# Reshaping a minibinder against a fibroblast growth factor

Our target was a fibroblast growth factor from Malacalcyonacea.

Target sequence: MAYSITYYYDPDDFEIKIEEVDTLSEKAEIQKNIRFSTISAQLLPDPDWCKSFMGKRSSRRRRLVCRNGYYLAVHPNGTVKGTRCKSDPYTTLEIISVGAGLVKMLGVEAELFVTIDDSGVVRATDVDSEECVFEEAVIENFFSIYRSCRYSSERWLVSLDTKGNALTSWLGNSPCLESRSHFLAQIVSSA

Starting binder: MLSEKIDSTVIDLTNIFEELAEKFMKSSGKDKKKVYKQAMTVLAIIKILMVILKKVWKEEKKQQ

Predicted complex (target, then binder):
């Protein structure tokens, strides 16, 4: 029995479901092409667009949980990593909107911005620069991806691996690694 | 500028979408279905506005 694993929301049953492929190659290829094409169209930013909206417009406090269950955490030593501990204070982010689809992500406790540097390393910095700007795009249902604006030609995405390490992925990566770059933005309630 | 107004609207709708996503996760029964439809409508509007925004912005840049 061959499986193609794709998560999708079924509105009739109100459940996230795994799609099984009955006609293996044709159905899987069609789903892969549709999803890949949609992501690619959303992730082709105009470089001038990214630079036009560097000032703060609004902000919101969120936790970003990866599809694999890790919460993105920003630590004071400049390390970005995943944790399964929802209550970890380093998981509270201020997502600062700097334009439509453009954000900076500030670790509230660490007071450091998430960045991808020129070597493709995911880290945090106190330098508020273009390297801290990400294109935020909703890809399917409620999940979003975060693509480097400064290094848009590299098509780098923030991701968390199965061990909780933060690393870059890129658009067009394999489907089994794609979920590592998919995040749900959960509201952080203020008390 | 029209592009700035569309930009501001997309930012507001993104916040609304994320509020609806959380409401969806906390709801059950009929309310869950209703919230899902609302969220997907907002998302569709965002996607349309993003396409329009990039076109309008490029046209405005050409007039400079």
């Amino acid at each position: 029995m061959a499986y193609s694993i794709t998560y999708y929301y079924d509105p009739d049953d109100f459940e996230i479901k795994i799609e099984e492929v009955d006609t293996l190659s044709e159905k899987a290829e069609i789903q892969k092409n549709i999803r890949f094409s949609t992501i690619s169209a959303q992730l082709l930013p105009d470089p001038d667009w990214c630079k036009s909206f560097m000032g703060k417009r609004s902000s919101r406090r969120r936790r970003l949980v990866c599809r694999n269950g890790y919460y993105l955490a920003v630590h004071p030593n400049g390390t970005v990593k995943g944790t399964r501990c929802k209550s970890d204070p380093y998981t509270t982010l201020e997502i600062i909107s700097v334009g439509a689809g453009l954000v900076k992500m500030l670790g509230v406790e660490a007071e450091l911005f998430v960045t991808i540097d020129d070597s493709g390393v995911v880290r945090a910095t106190d330098v508020d620069s273009e390297e801290c700007v990400f294109e935020e795009a909703v890809i399917e249902n409620f999940f979003s991806i975060y693509r480097s604006c400064r290094y848009s030609s590299e098509r780098w995405l923030v991701s968390l691996d199965t061990k909780g390490n933060a690393l870059t992925s890129w658009l067009g990566n394999s489907p089994c690694l794609e979920s590592r770059s998919h995040f749900l933005a959960q509201i952080v309630s203020s008390a | 500028m029209l592009s700035e107004k569309i930009d501001s609207t997309v930012i507001d709708l993104t916040n609304i979408f994320e509020e609806l996503a959380e409401k969806f996760m906390k709801s059950s029964g009929k309310d869950k279905k209703k919230v899902y439809k609302q969220a997907m409508t907002v998302l569709a509007i965002i996607k349309i506005l993003m396409v329009i925004l990039k076109k309008v912005w490029k046209e405005e840049k050409k007039q400079q």

None of these binders was ever made or assayed, so every structure and every effect on binding is a prediction.

## 1. K47G

Let's begin on the binder's second helix, with K47G. The lysine only grazed the target's V138. Predicted binding was weaker, and the starting design remained our baseline. Glycine made a faint contact with target S40, the pose shifted, and binder Y36 lost its hydrogen bond to target N141. Losing the positive charge may have mattered, and glycine also tends to loosen a helix.

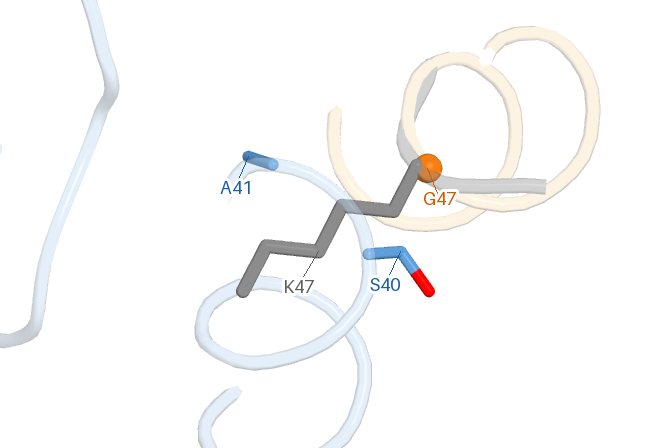
K47G near target S40 and A41, with the old binder overlaid on the new pose, the old side chain gray, the new residue orange and the target's residues blue. In every panel, a dashed line is a polar contact in that particular model; only those that persist from model to model count as bonds in the text.

## 2. W57Y

Farther along that helix, W57Y replaced a tryptophan that rested against target D46, D48 and W49. Predicted binding was essentially unchanged, so the baseline stood. Tyrosine met target W49, S52 and F53 and hydrogen-bonded to the S52 backbone. In the shifted pose, binder N15 bonded to target R62, while binder D7 left target G99 and A100. Gains and losses probably cancelled.

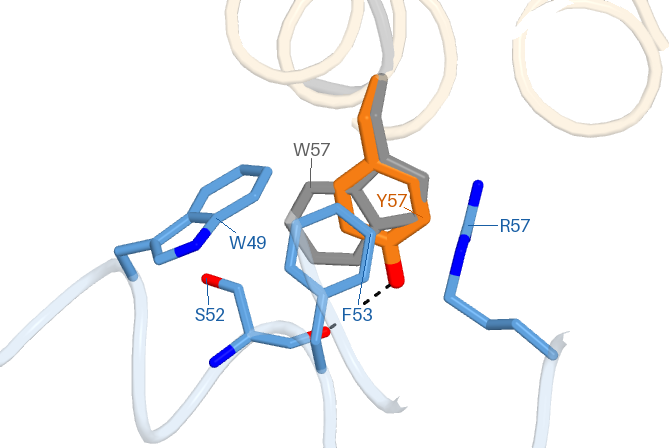
W57Y among target W49, S52, F53 and R57, with the old binder overlaid on the new pose.

## 3. E22L and K58F

This mutant paired E22L with K58F. Binder E22 lay against target I187, and binder K58 brushed target D46. Together, the swaps were predicted to weaken binding, and neither was kept. Leucine still met I187, while phenylalanine only skimmed target D48. Perhaps two surface charges had been traded for too little hydrophobic burial.

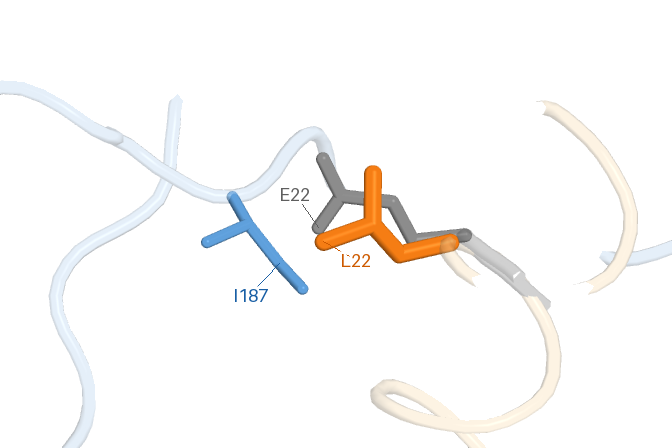
E22L beside target I187, with the old binder overlaid on the new pose.

## 4. S8D and M25F

On the first helix came S8D and M25F. The serine had no steady partner, and the methionine touched target L184. Predicted binding was much stronger, and this mutant became the baseline.

The aspartate formed a salt bridge with target R57, and the phenylalanine reached target F14, F142 and L184. As the pose shifted, binder N15 hydrogen-bonded to target R62 and binder K54 paired with target D46. Both charge pairing and broader aromatic packing plausibly helped, but we couldn't divide the credit.

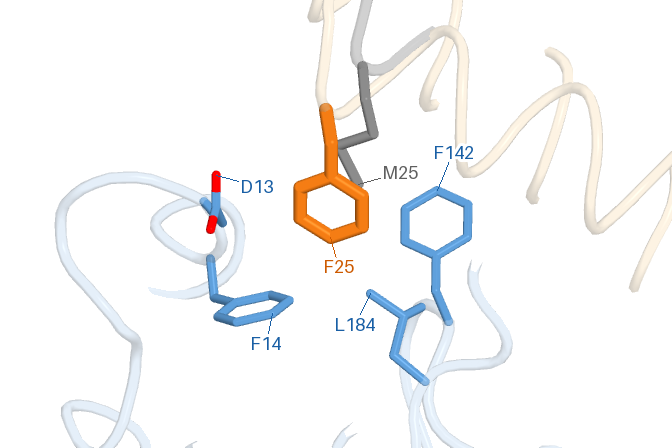
M25F with target D13, F14, F142 and L184.

## 5. F17Y

F17Y added a hydroxyl to a binder ring that sat against target V138 and F142. The mutant had weaker predicted binding and was set aside. Tyrosine kept both partners, although the pose moved. The contacts gave no clear explanation, but a polar group may have been costly on this hydrophobic patch.

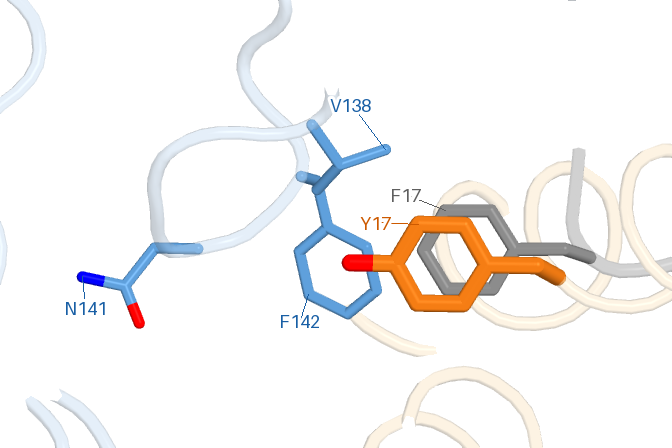
F17Y beside target V138, N141 and F142.

## 6. F24N and Y36V

F24N and Y36V replaced two binder rings that touched target F142; the tyrosine also hydrogen-bonded to target N141. Predicted binding weakened, so both rings stayed. The smaller residues still reached F142, but the N141 bond disappeared. The pose shifted, separating binder F25 from F142 and binder K54 from target D46 and W49. Thinning the aromatic cluster was a likely cause, with either swap possibly responsible.

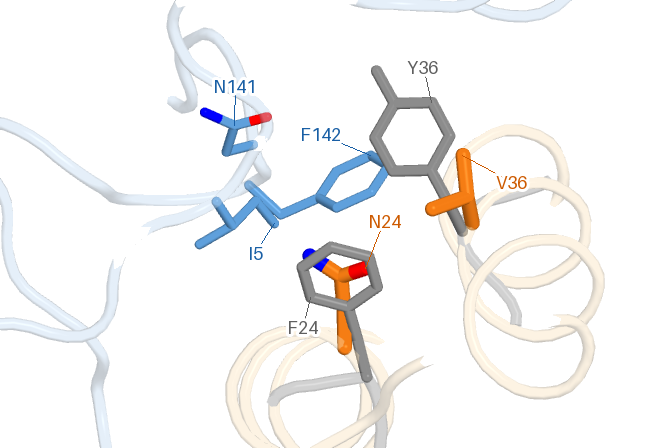
Y36V and F24N near target I5, N141 and F142, with the old binder overlaid on the new pose.

## 7. L43M

L43M exchanged a leucine lying against target V138 for a more flexible side chain. It made little difference to predicted binding, and leucine was retained. Methionine touched the same valine, suggesting that either hydrophobic residue could fill this space.

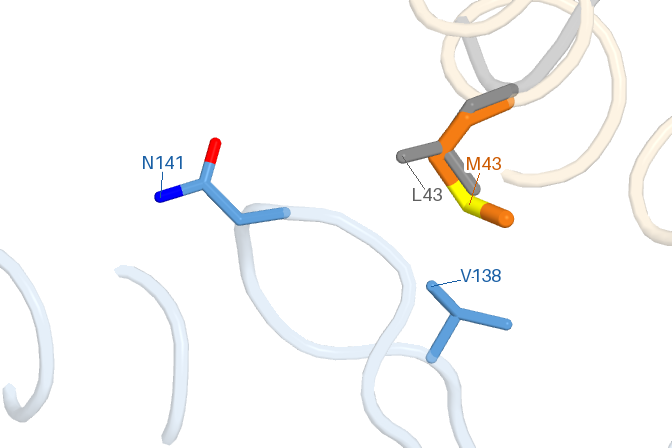
L43M next to target V138 and N141.

## 8. K47E

K47E reversed the charge of a lysine that now lightly touched target I39, Q42 and V138. This swap was predicted to weaken binding greatly and was dropped. Glutamate kept only a glancing contact with I39, the pose moved, and the salt bridge from binder K54 to target D46 broke. Charge at this position seemed to matter more than its sparse contacts implied.

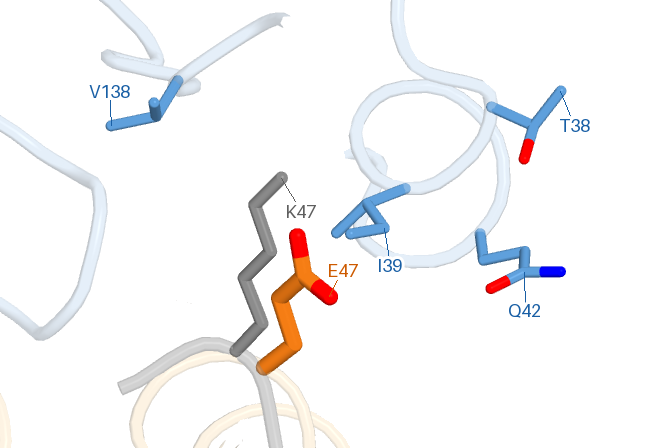
K47E among target T38, I39, Q42 and V138.

## 9. E18D and A39M

Next came E18D with A39M. Binder E18 formed salt bridges with target R60 and R62, close to the like-charged E136, while binder A39 sat against target F142. Predicted binding was far weaker, and the baseline held. The mutant could not be placed reliably, so we had no new contacts to read. Aspartate might have fallen short of the arginines, or methionine might have crowded F142.

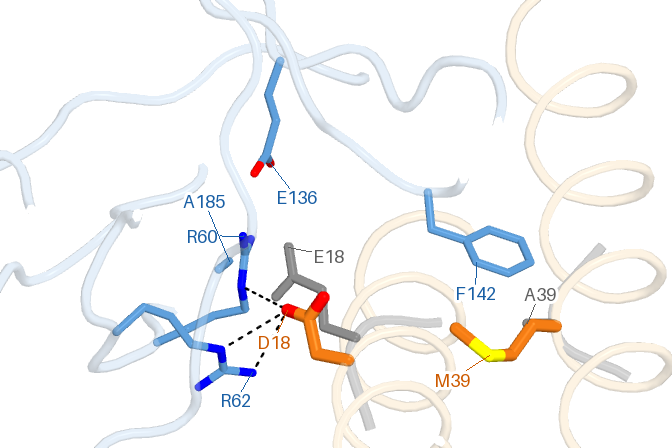
E18D and A39M with target R60, R62, E136, F142 and A185.

## 10. F25L

F25L changed the binder ring that contacted target F14, F142 and L184. With leucine, predicted binding was weaker, so phenylalanine stayed. In a shifted pose, leucine touched only target I16, and binder F24 and K33 met target F14. This single swap suggested that the broad ring was useful in its own right, beyond simply being hydrophobic.

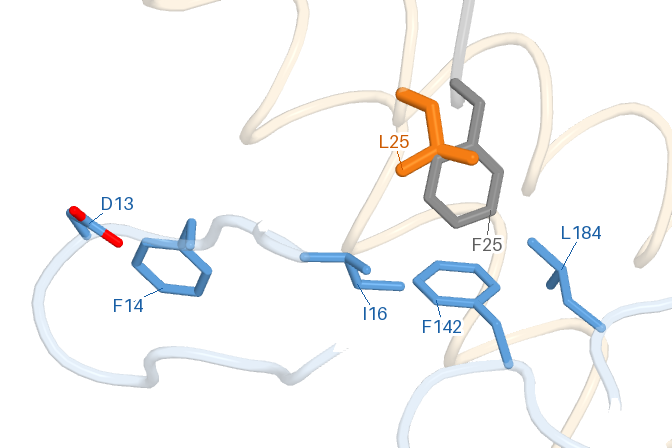
F25L with target D13, F14, I16, F142 and L184.

## 11. D7S

D7S replaced an aspartate that formed a salt bridge with target R57, touched target G99 and A100, and hydrogen-bonded to the A100 backbone. The swap was predicted to strengthen binding, and it joined the baseline.

Serine kept the A100 bond, and it also touched target M54 and bonded to its backbone. Binder S3 gained a contact with M54, and binder D8 bonded to the backbone of target K56. With an acid already next door, a small neutral hydroxyl may have fitted better than a second charge.

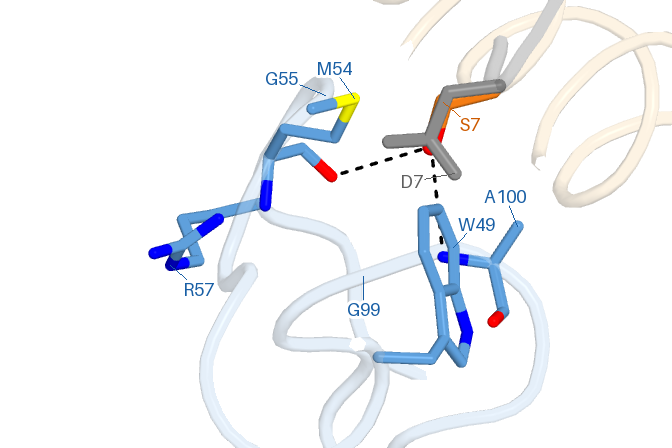
D7S among target M54, G55, R57, G99 and A100.

## 12. F25Y and M50W

This mutant combined F25Y and M50W. Binder F25 now touched target Y9, F142 and L184, and binder M50 lay against target W49 and A100. Predicted binding weakened sharply, and both swaps were discarded. No dependable pose emerged to explain why. A buried hydroxyl or an oversized tryptophan could each have been responsible.

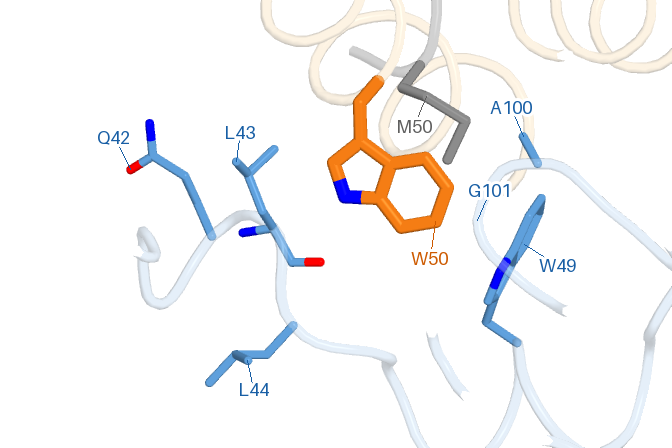
M50W near target Q42, L43, L44, W49, A100 and G101.

## 13. I11W

I11W put a tryptophan where isoleucine had contacted target K56, S97 and G99. Much weaker predicted binding followed, leaving the baseline as it was. The ring lay along target S58, S59, R60 and S97, and the pose shifted. Binder D8 paired with target R57, but binder S3 and S7 lost target M54. The surface near G99 probably lacked room for so large a side chain.

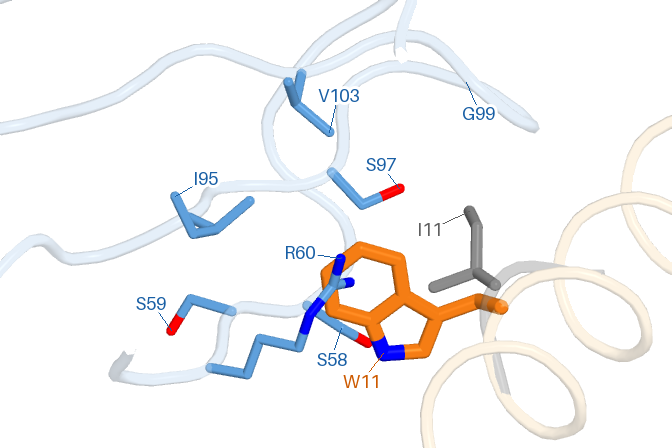
I11W with target S58, S59, R60, S97 and G99.

## 14. S3N

Near the binder's N-terminus, S3N altered a serine that touched target M54. Predicted binding stayed about the same, and the swap was not adopted. Asparagine found no lasting partner, while binder K54 gained a salt bridge with target E135. The serine's contact was apparently minor, or its loss was offset.

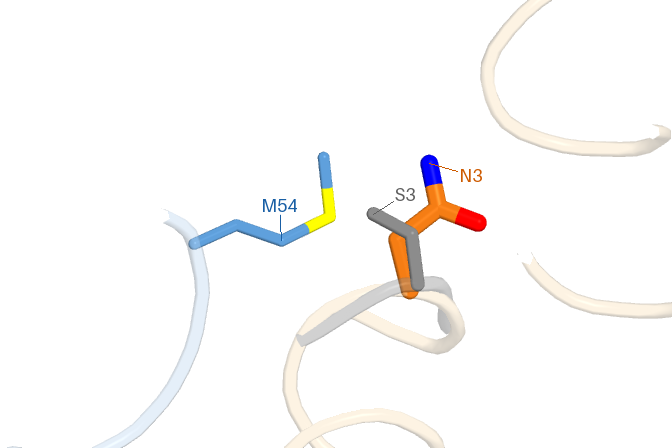
S3N near target M54, with the old binder overlaid on the new pose.

## 15. K32H

K32H replaced a second-helix lysine that had no consistent contact with the target. For this mutant, predicted binding was far weaker, so lysine remained. Its pose was too uncertain to interpret, and the contacts did not explain the result. An effect on the binder's own fold or overall charge was only a possibility.

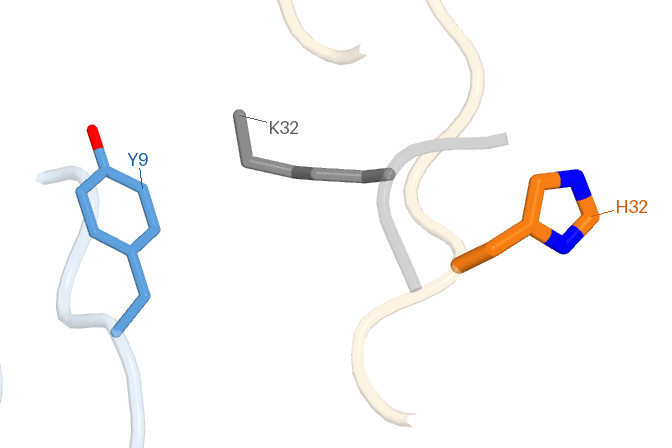
K32H near target Y9, with the mutant overlaid on the earlier design's pose.

## 16. K47R

K47R exchanged one positive side chain for another, where lysine just brushed target V138. Predicted binding was stronger, making this the new baseline. Arginine hydrogen-bonded to the V138 backbone. Elsewhere, binder D8 regained its salt bridge with target R57, binder I11 touched R57, and binder E4 took over from S3 and S7 at target M54. Arginine's longer reach and extra hydrogen-bond donors likely let it engage the backbone while preserving the charge.

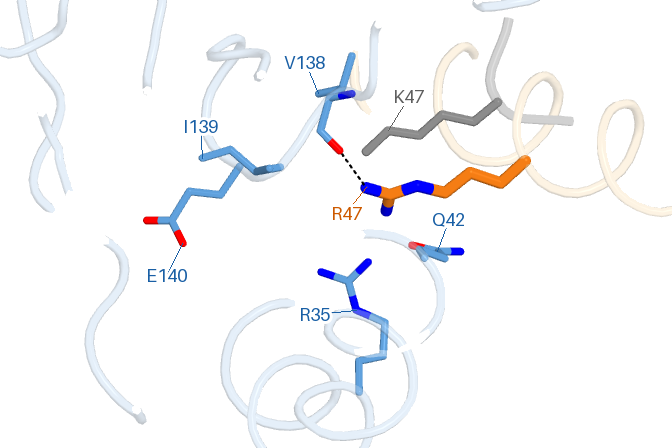
K47R with target R35, Q42, V138, I139 and E140.

## 17. R47E

R47E put an acid in place of the arginine bonded to the backbone of target V138. It was predicted to weaken binding, and arginine was kept. Glutamate settled against target I39 in a shifted pose. Binder K61 paired with target D48, but binder K54 lost target D46. Glutamate cannot normally donate a hydrogen bond from its side chain, and the result again suggested a preference for positive charge here.

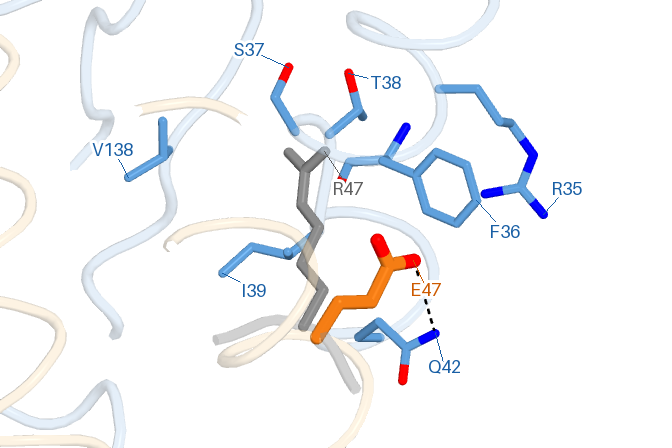
R47E among target R35, T38, I39, Q42 and V138.

## The best design and what this target wanted

The best design came from mutant 16 and carried D7S, S8D, M25F and K47R. Its predicted binding was much stronger than that of the starting binder, and its interface was modelled with confidence.

Final binder: MLSEKISDTVIDLTNIFEELAEKFFKSSGKDKKKVYKQAMTVLAIIRILMVILKKVWKEEKKQQ

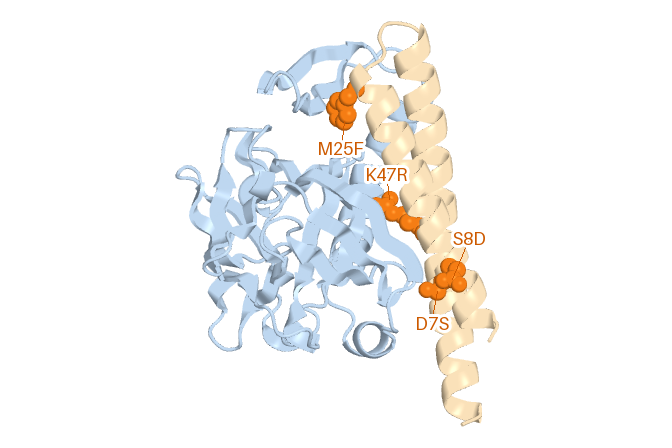
The whole final complex, with the target pale blue, the binder pale orange and the side chains that differ from the start as orange spheres.

So what did the predictions favor? First, a hydrophobic cluster around the target's F142, built from binder F17, F24, F25 and Y36, with small alanines at 21 and 39. Phenylalanine did better than tyrosine at 17 and leucine at 25. Beside target V138, binder position 43 accepted leucine or methionine. Around target W49 lay binder M50, L53 and W57, with tyrosine an equal alternative at 57.

Second, they favored designs with well-placed polar partners: binder D8 facing target R57, binder E18 facing target R60 and R62, and binder K54 facing target D46. Serine at binder position 7 and arginine at 47 reached the target's backbone, at A100 and V138 respectively.

Finally, the predictions argued against tryptophan at binder position 11, glycine or glutamate at 47 and, for unexplained reasons, histidine at 32. They also disfavored E22L with K58F, F24N with Y36V, E18D with A39M, and F25Y with M50W, although those swaps were only ever judged in pairs.